The target was a DUF6894 domain-containing protein from an unclassified Mesorhizobium: MALYYFHLDNNGTRFPDDGGTECQDVAAVRYEAISFLAEMTRNALPDGDDHKLVIVVRDGGGDLVFRASILFEVETGRLSAPPH

The starting binder was a nanobody (VHH): QLQLVESGGGLVQAGGSMRLSCAASGSISDGVMGWHRQAPGKQRELVAAIRYGWISYDDSVKGRFTISRDNTKNTVYLQMNSLKVEDTAVYYCARSDSIPGNPAYWGQGTQVTVSS

Predicted structure:
Amino acid sequence: MALYYFHLDNNGTRFPDDGGTECQDVAAVRYEAISFLAEMTRNALPDGDDHKLVIVVRDGGGDLVFRASILFEVETGRLSAPPH
Amino acid sequence: QLQLVESGGGLVQAGGSMRLSCAASGSISDGVMGWHRQAPGKQRELVAAIRYGWISYDDSVKGRFTISRDNTKNTVYLQMNSLKVEDTAVYYCARSDSIPGNPAYWGQGTQVTVSS
Repeated sequence: MALYYFHLDNNGTRFPDDGGTECQDVAAVRYEAISFLAEMTRNALPDGDDHKLVIVVRDGGGDLVFRASILFEVETGRLSAPPH
Repeated sequence: QLQLVESGGGLVQAGGSMRLSCAASGSISDGVMGWHRQAPGKQRELVAAIRYGWISYDDSVKGRFTISRDNTKNTVYLQMNSLKVEDTAVYYCARSDSIPGNPAYWGQGTQVTVSS
């Protein structure tokens, strides 16, 4: 068991993890990070056309262990027929 | 409909301590619970947030404030130590369904006044 810190970035606004979570291994770290990202998108979809959510996981020494992101992009040009 | 009721606010001397409580009318074991504050003339700002396996603080309160929860009592706490005049604000308990900065439910607030 080691302590890992799940830092969240929501469209540029940072929410550092100041508590940390004990995880058995890197596979558990990946599961927790992906689950957190999924939870954020399932319950409250991003506003507007573009949205980026990032989780950066660091160990107790500050070293990067895992990074994942979800990017929403909306493209509307091909949905509209030109007037004629 | 989740209801949130804050308590524990009041007047305290600079350097002192105070503990706020937020009683929820339902489960707080999922989602993100948080404390926000609004000082006179300023926008409401997130102070601390807690989710299962995750805690986040604003830089201005790190090392001085501690958020905690008791899921069996549906209660969230904010322990405030080394209080400064700048901590004077109305403190609101809030629940977010996903993102910590976007609450869906708010309490009515409790005034904290720090005198020099």

The site combined a hydrophobic patch (target Phe6, Leu8, Phe15, Phe36 and Met40), an acidic loop (target Pro16 to Gly20) and polar helix residues (target Glu39 and Asn43). The binder's CDR2 ran along the loop and reached into the patch, while CDR3 lay between target Phe15 and Asn43.

All structures and binding effects described here came from computation, not measurement. Numbering is sequential along each chain, and residues belong to the binder unless marked as the target's. Each variant was compared with its parent, the best design up to that point.

## Gly53Gln

Gly53 in CDR2 made a backbone hydrogen bond to target Thr21. Glutamine was predicted to improve binding greatly and was carried forward. It packed against target Thr21 and hydrogen-bonded to the backbone of target Glu22, while Trp54 gained contact with target Leu8. The side chain probably covered surface that glycine could not reach.

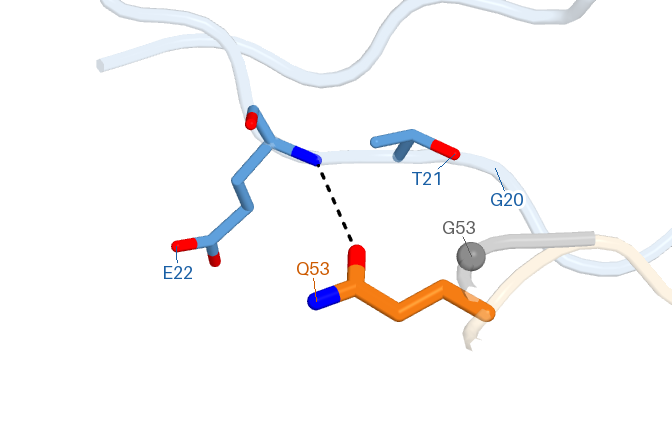
Gly53Gln beside target Gly20, Thr21 and Glu22, with the old residue gray, the new one orange and the target blue. Each close-up shows one of several predicted models, with close polar atoms joined by dashes; the text counts only contacts that most of the models share.

## Pro100Tyr

Pro100 in CDR3 rested on target Leu8 and Phe15. The tyrosine variant underperformed in silico. Although it added contacts with target Asn10, Met40, Asn43 and Ala44, the binder shifted, Gln53 lost its hydrogen bond and Trp54 changed hydrogen-bond partners. Accommodating the large ring apparently disturbed CDR2.

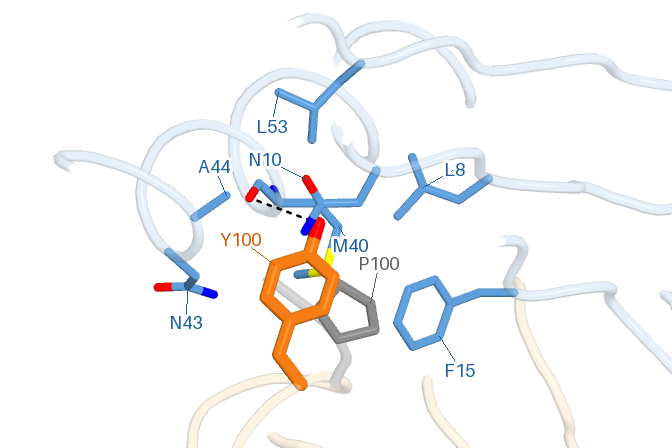
Pro100Tyr with target Leu8, Asn10, Phe15, Met40, Asn43 and Ala44.

## Trp54Val

Trp54 in CDR2 touched target Phe6, Leu8, Phe15, Asp17 and Phe36 and hydrogen-bonded to the target's Phe6 backbone. Valine was expected to reduce affinity sharply. No reliable binding arrangement emerged, plausibly because valine can neither span the patch nor donate the indole's hydrogen bond.

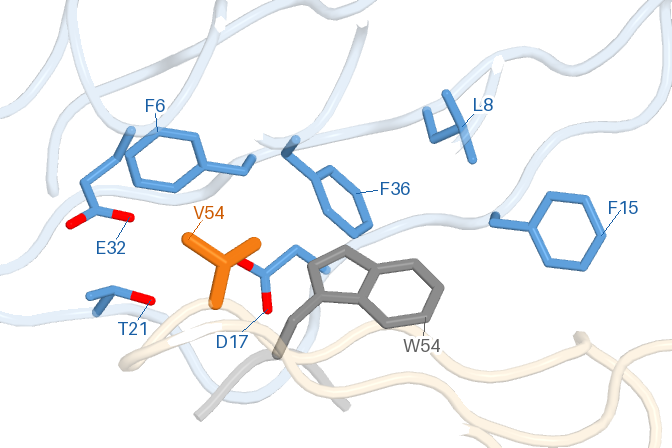
Trp54Val among target Phe6, Leu8, Phe15, Asp17 and Phe36.

## Ser98Gly

Ser98 in CDR3 lay against target Met40. Its mutation to glycine was predicted to stabilize the complex, and this variant became the parent. Gly98 only grazed target Glu39, Met40 and Asn43, so the contacts did not explain the gain. Glycine may have eased the loop's conformation.

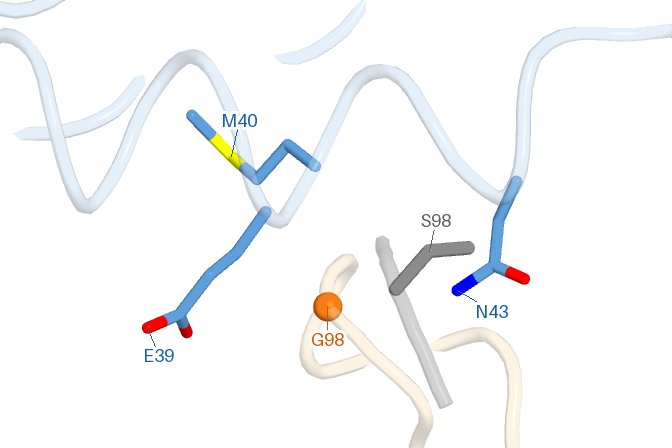
Ser98Gly near target Glu39, Met40 and Asn43.

## Ile99Asp

Ile99 in CDR3 contacted target Asn10 and Met40. Aspartate was predicted to be harmless but no better, so isoleucine stayed. A new hydrogen bond to target Asn10 may have offset the lost packing.

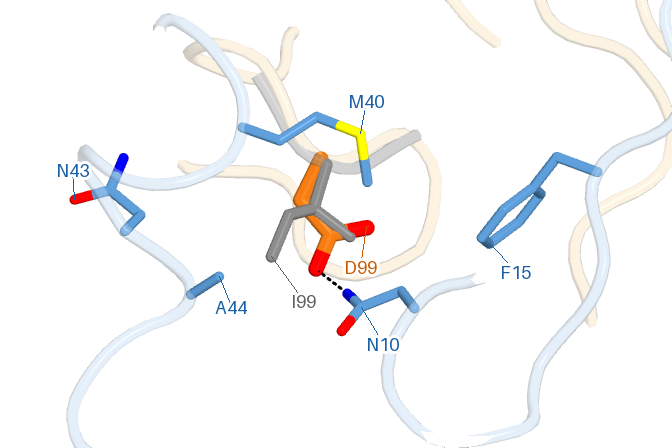
Ile99Asp with target Asn10, Met40 and their neighbors.

## Ala104Asp

Ala104 in CDR3 had no persistent contact with the target. Aspartate was expected to enhance affinity and was retained. It hydrogen-bonded to target Asn43, which also gained bonds from Ser96 and the backbones of Ile99 and Asn102. The carboxylate likely helped organize CDR3 around this target residue.

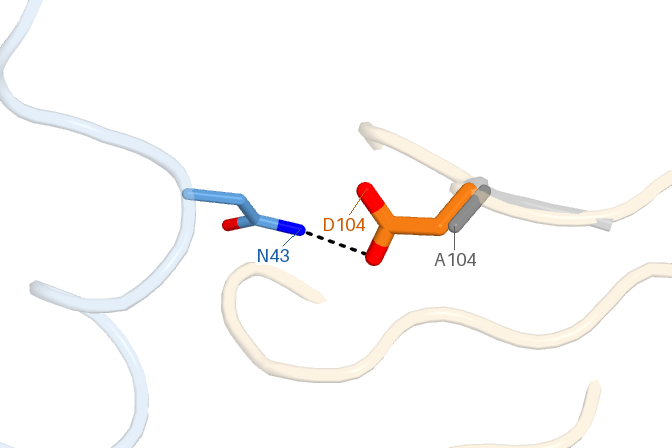
Ala104Asp beside target Asn43.

## Gly101Arg

Gly101 in CDR3 only brushed target Phe15. Arginine was predicted to be very harmful, and the binder could not be placed with confidence. The loop may lack room for a long side chain here, or may need backbone angles that favor glycine.

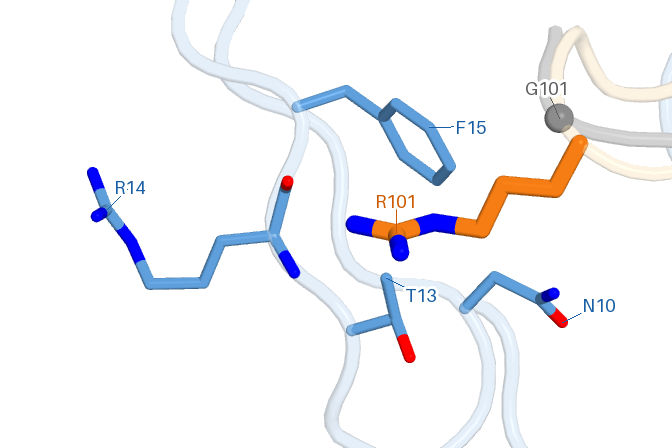
Gly101Arg laid onto the parent's pose, near target Asn10, Thr13, Arg14 and Phe15.

## Ile99Gln

Ile99 now packed against target Asn10, Met40 and Ala44, with a backbone hydrogen bond to target Asn43. Glutamine was predicted to impair binding severely. It hydrogen-bonded to target Asn10 but left target Met40, while Trp54 lost target Leu8 and Asn102 lost its bond to target Asn43. Polarity alone was an unlikely cause, since aspartate had been tolerated in an earlier parent. The network that came with Asp104 may have made this position more demanding.

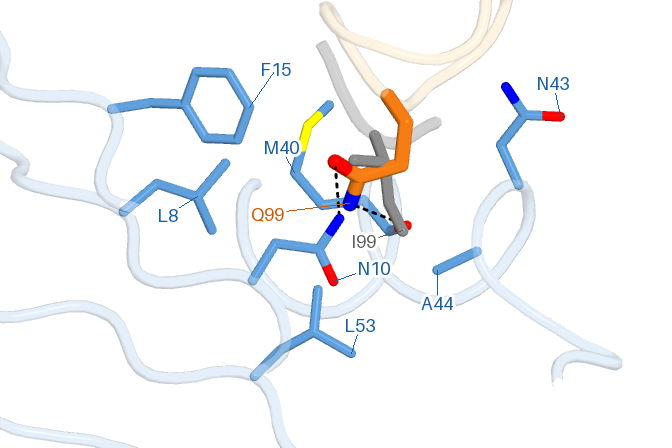
Ile99Gln with target Leu8, Asn10, Met40, Asn43 and Ala44.

## Arg51Ala

Arg51 in CDR2 leaned on target Phe36 and formed a salt bridge with target Glu39. Alanine was predicted to destabilize the complex strongly. The variant had no well-defined binding mode, probably because a methyl group supplies neither the reach nor the charge.

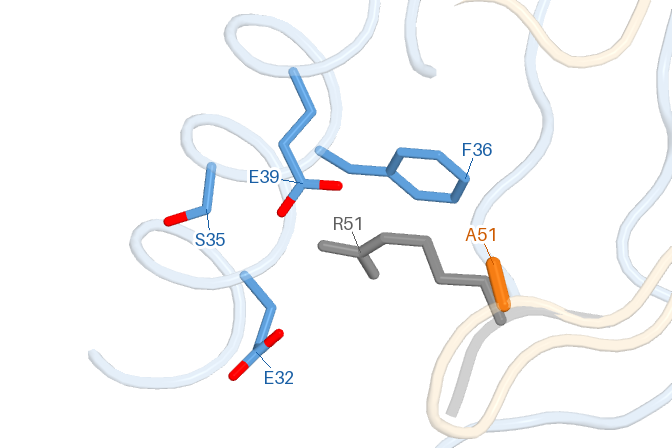
Arg51Ala laid onto the parent's pose, facing target Glu32, Ser35, Phe36 and Glu39.

## Gln53Lys

Gln53 touched target Thr21 and hydrogen-bonded to the backbone of target Glu22. Lysine left predicted affinity essentially unchanged, and glutamine was kept. Lys53 preserved the packing without the bond, and Ile99 gained contact with target Leu53. This suggested that covering target Thr21 mattered more than the hydrogen bond.

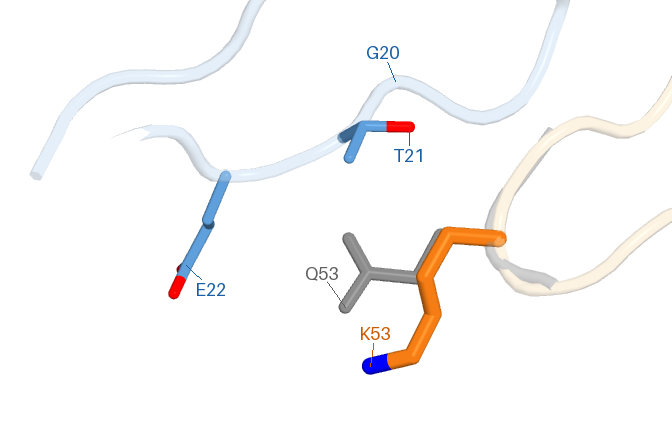
Gln53Lys beside target Gly20, Thr21 and Glu22.

## Ser56Met

Ser56 in CDR2 contacted target Phe15 and hydrogen-bonded to the backbone of target Pro16. The methionine variant matched the parent in silico and was not adopted. Met56 packed against both residues, and Ile99 also reached target Phe15, so nonpolar contact may have compensated for the missing bond.

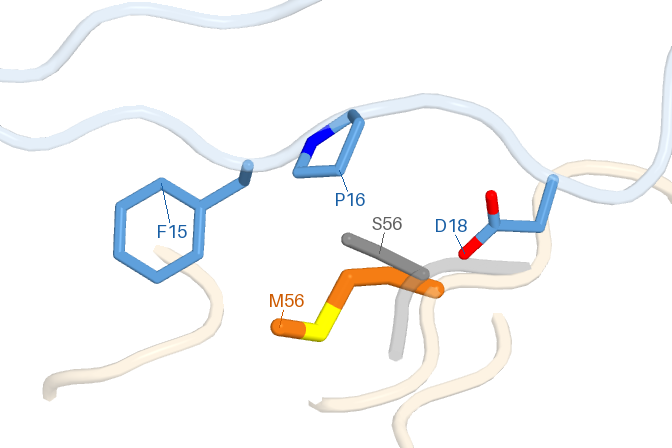
Ser56Met with target Phe15, Pro16 and Asp18.

## Ser56Asn

The same serine, adjoining target Phe15 and Pro16, was changed to asparagine. The mutation was predicted to be neutral, and serine remained. Asn56 reproduced both the packing and the hydrogen bond, its amide apparently standing in for the hydroxyl.

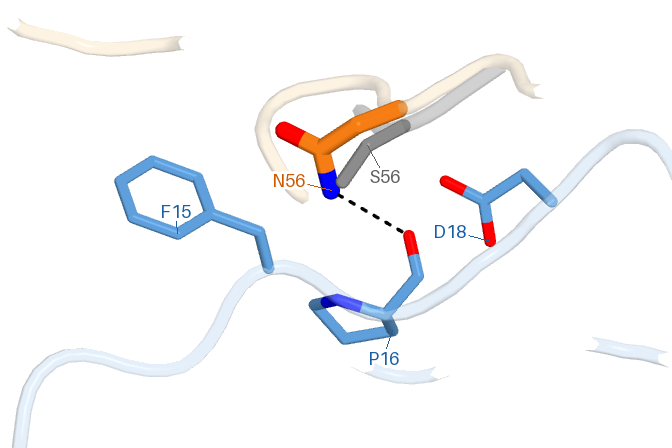
Ser56Asn with target Phe15, Pro16 and Asp18.

## Arg51Leu

Leucine replaced the arginine that engaged target Phe36 and Glu39. This variant underperformed by a wide margin in silico. Leu51 still touched target Phe36, but the salt bridge disappeared, as did hydrogen bonds from Gln53, Ile55 and Ser96. New contacts between Asp97 and target Asn43 did not compensate. Together with the alanine result, this pointed to a need for the charge pair.

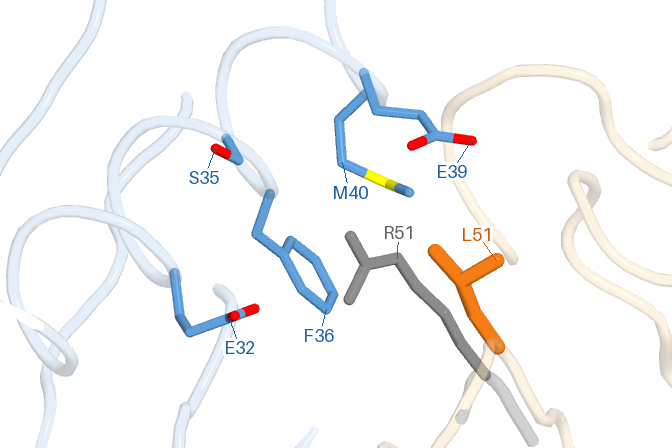
Arg51Leu facing target Phe36, Glu39 and neighboring helix residues.

## Asp104Leu

Asp104 hydrogen-bonded to target Asn43. Leucine was expected to reduce affinity. It made no lasting target contact, and Ser96 and Ile99 also lost their bonds to target Asn43, supporting the inference that aspartate held this polar network together.

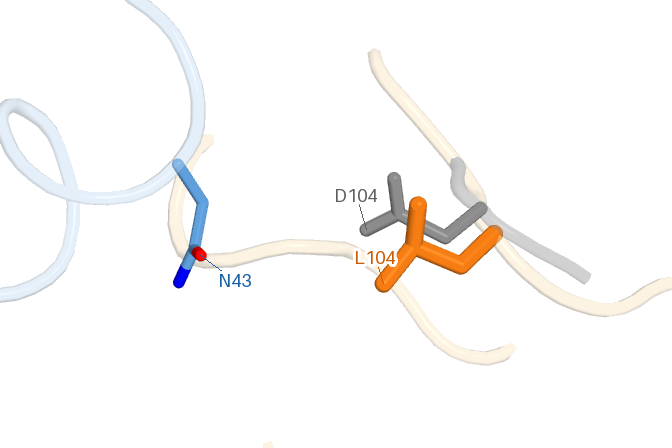
Asp104Leu beside target Asn43.

## Ser56Asp

Aspartate took the place of the serine that met target Phe15 and the backbone of target Pro16. The mutation was predicted to impair binding greatly, and no dependable pose was found. Because methionine and the similarly sized asparagine were tolerated, repulsion from target Asp17 and Asp18 was a likelier cause than bulk.

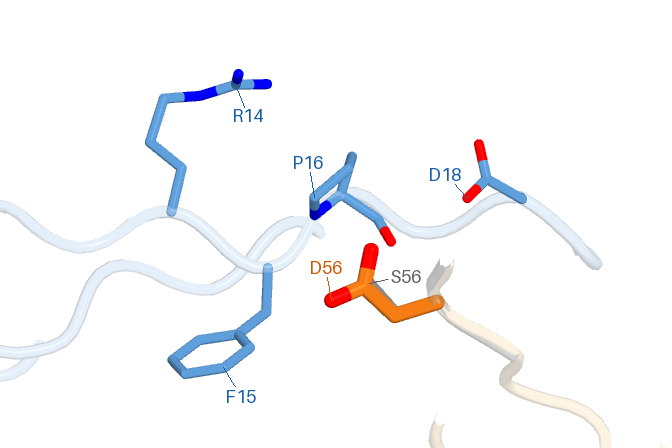
Ser56Asp laid onto the parent's pose, near target Arg14, Phe15, Pro16 and Asp18.

## Tyr57Phe

Tyr57 in CDR2 lay against target Asp18 and made a backbone hydrogen bond to it. Phenylalanine was predicted to be harmless, without displacing the parent. Both interactions persisted, although Ser56 lost contact with target Phe15. The tyrosine hydroxyl therefore appeared dispensable.

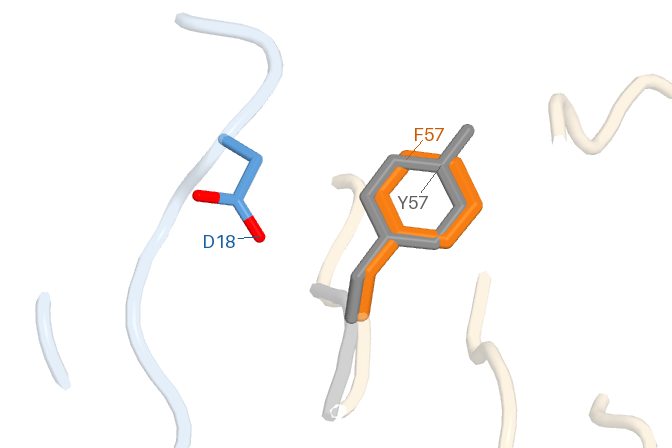
Tyr57Phe beside target Asp18.

## Trp54Met

Methionine replaced the tryptophan that spanned the hydrophobic patch and bonded to the backbone of target Phe6. It was predicted to destabilize the complex severely, leaving the binder's placement uncertain. As with valine, hydrophobicity seemed insufficient without the broad ring and its hydrogen-bond donor.

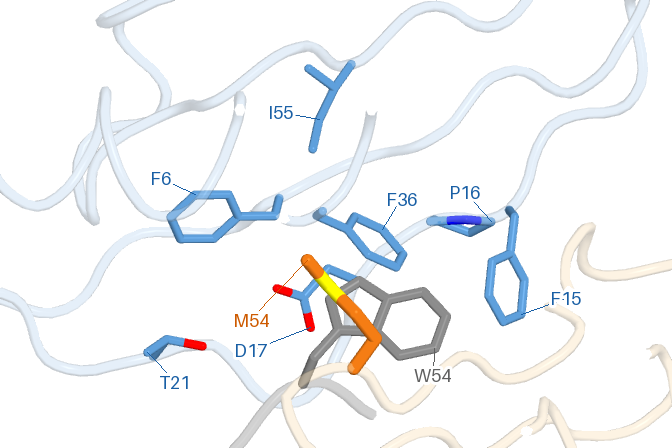
Trp54Met among target Phe6, Phe15, Asp17 and Phe36.

## Pro100Val

In this parent, Pro100 touched target Leu8, Phe15 and Met40. Valine was expected to reduce affinity substantially. It kept only target Phe15, and Ser96, Ile99 and Asn102 lost their bonds to target Asn43, although Arg51 gained a salt bridge to target Glu32. Since tyrosine had also underperformed, proline's compact, rigid ring probably both fitted the patch and shaped CDR3.

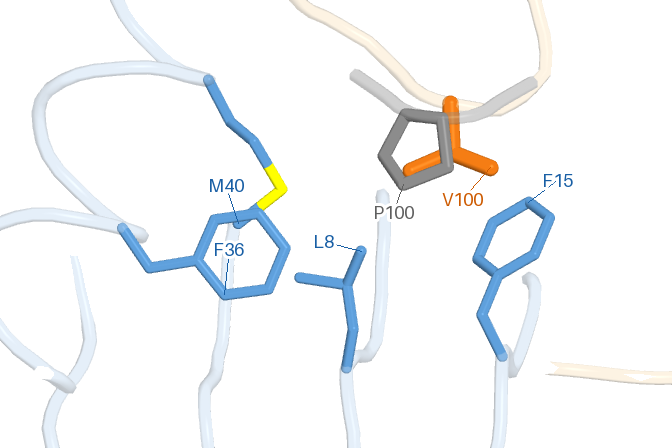
Pro100Val with target Leu8, Phe15, Phe36 and Met40.

## Final design and target preferences

The best design combined Gly53Gln, Ser98Gly and Ala104Asp and far outperformed the starting nanobody in silico: QLQLVESGGGLVQAGGSMRLSCAASGSISDGVMGWHRQAPGKQRELVAAIRYQWISYDDSVKGRFTISRDNTKNTVYLQMNSLKVEDTAVYYCARSDGIPGNPDYWGQGTQVTVSS

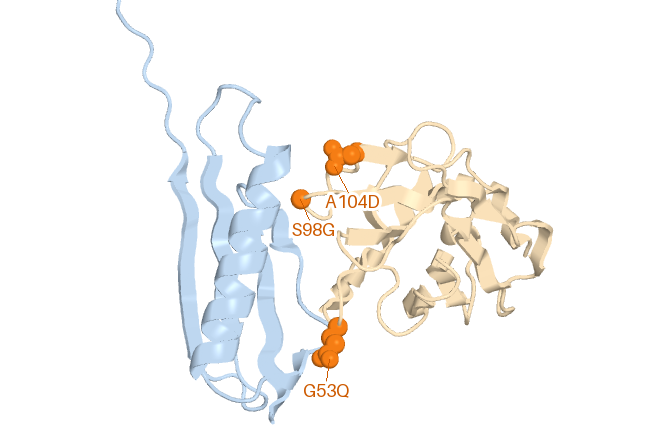
The final complex, with the target pale blue, the binder pale orange and the side chains that differ from the start as orange spheres.

The predictions favored an interface carried by tryptophan at binder position 54 and proline at 100 on the hydrophobic patch, arginine at 51 paired with target Glu39, and aspartate at 104 supporting hydrogen bonds around target Asn43. They also favored a long side chain at 53, glutamine or lysine, over target Thr21, and glycine at 98 and 101. Backbone bonds from Ile55 and Tyr57 and a salt bridge from Lys62 held target Asp18 in the model, though positions 55 and 62 were not varied.

Position 56 accepted the uncharged residues tried, and 57 accepted either aromatic ring. Isoleucine was the safest choice at 99, where aspartate was neutral in one parent and glutamine was predicted to be very harmful in another. The predictions argued against negative charge at 56 beside the acidic loop, aliphatic replacements at 51, 54 or 104, arginine at 101, and exchanging Pro100, even for a residue that touched more of the target.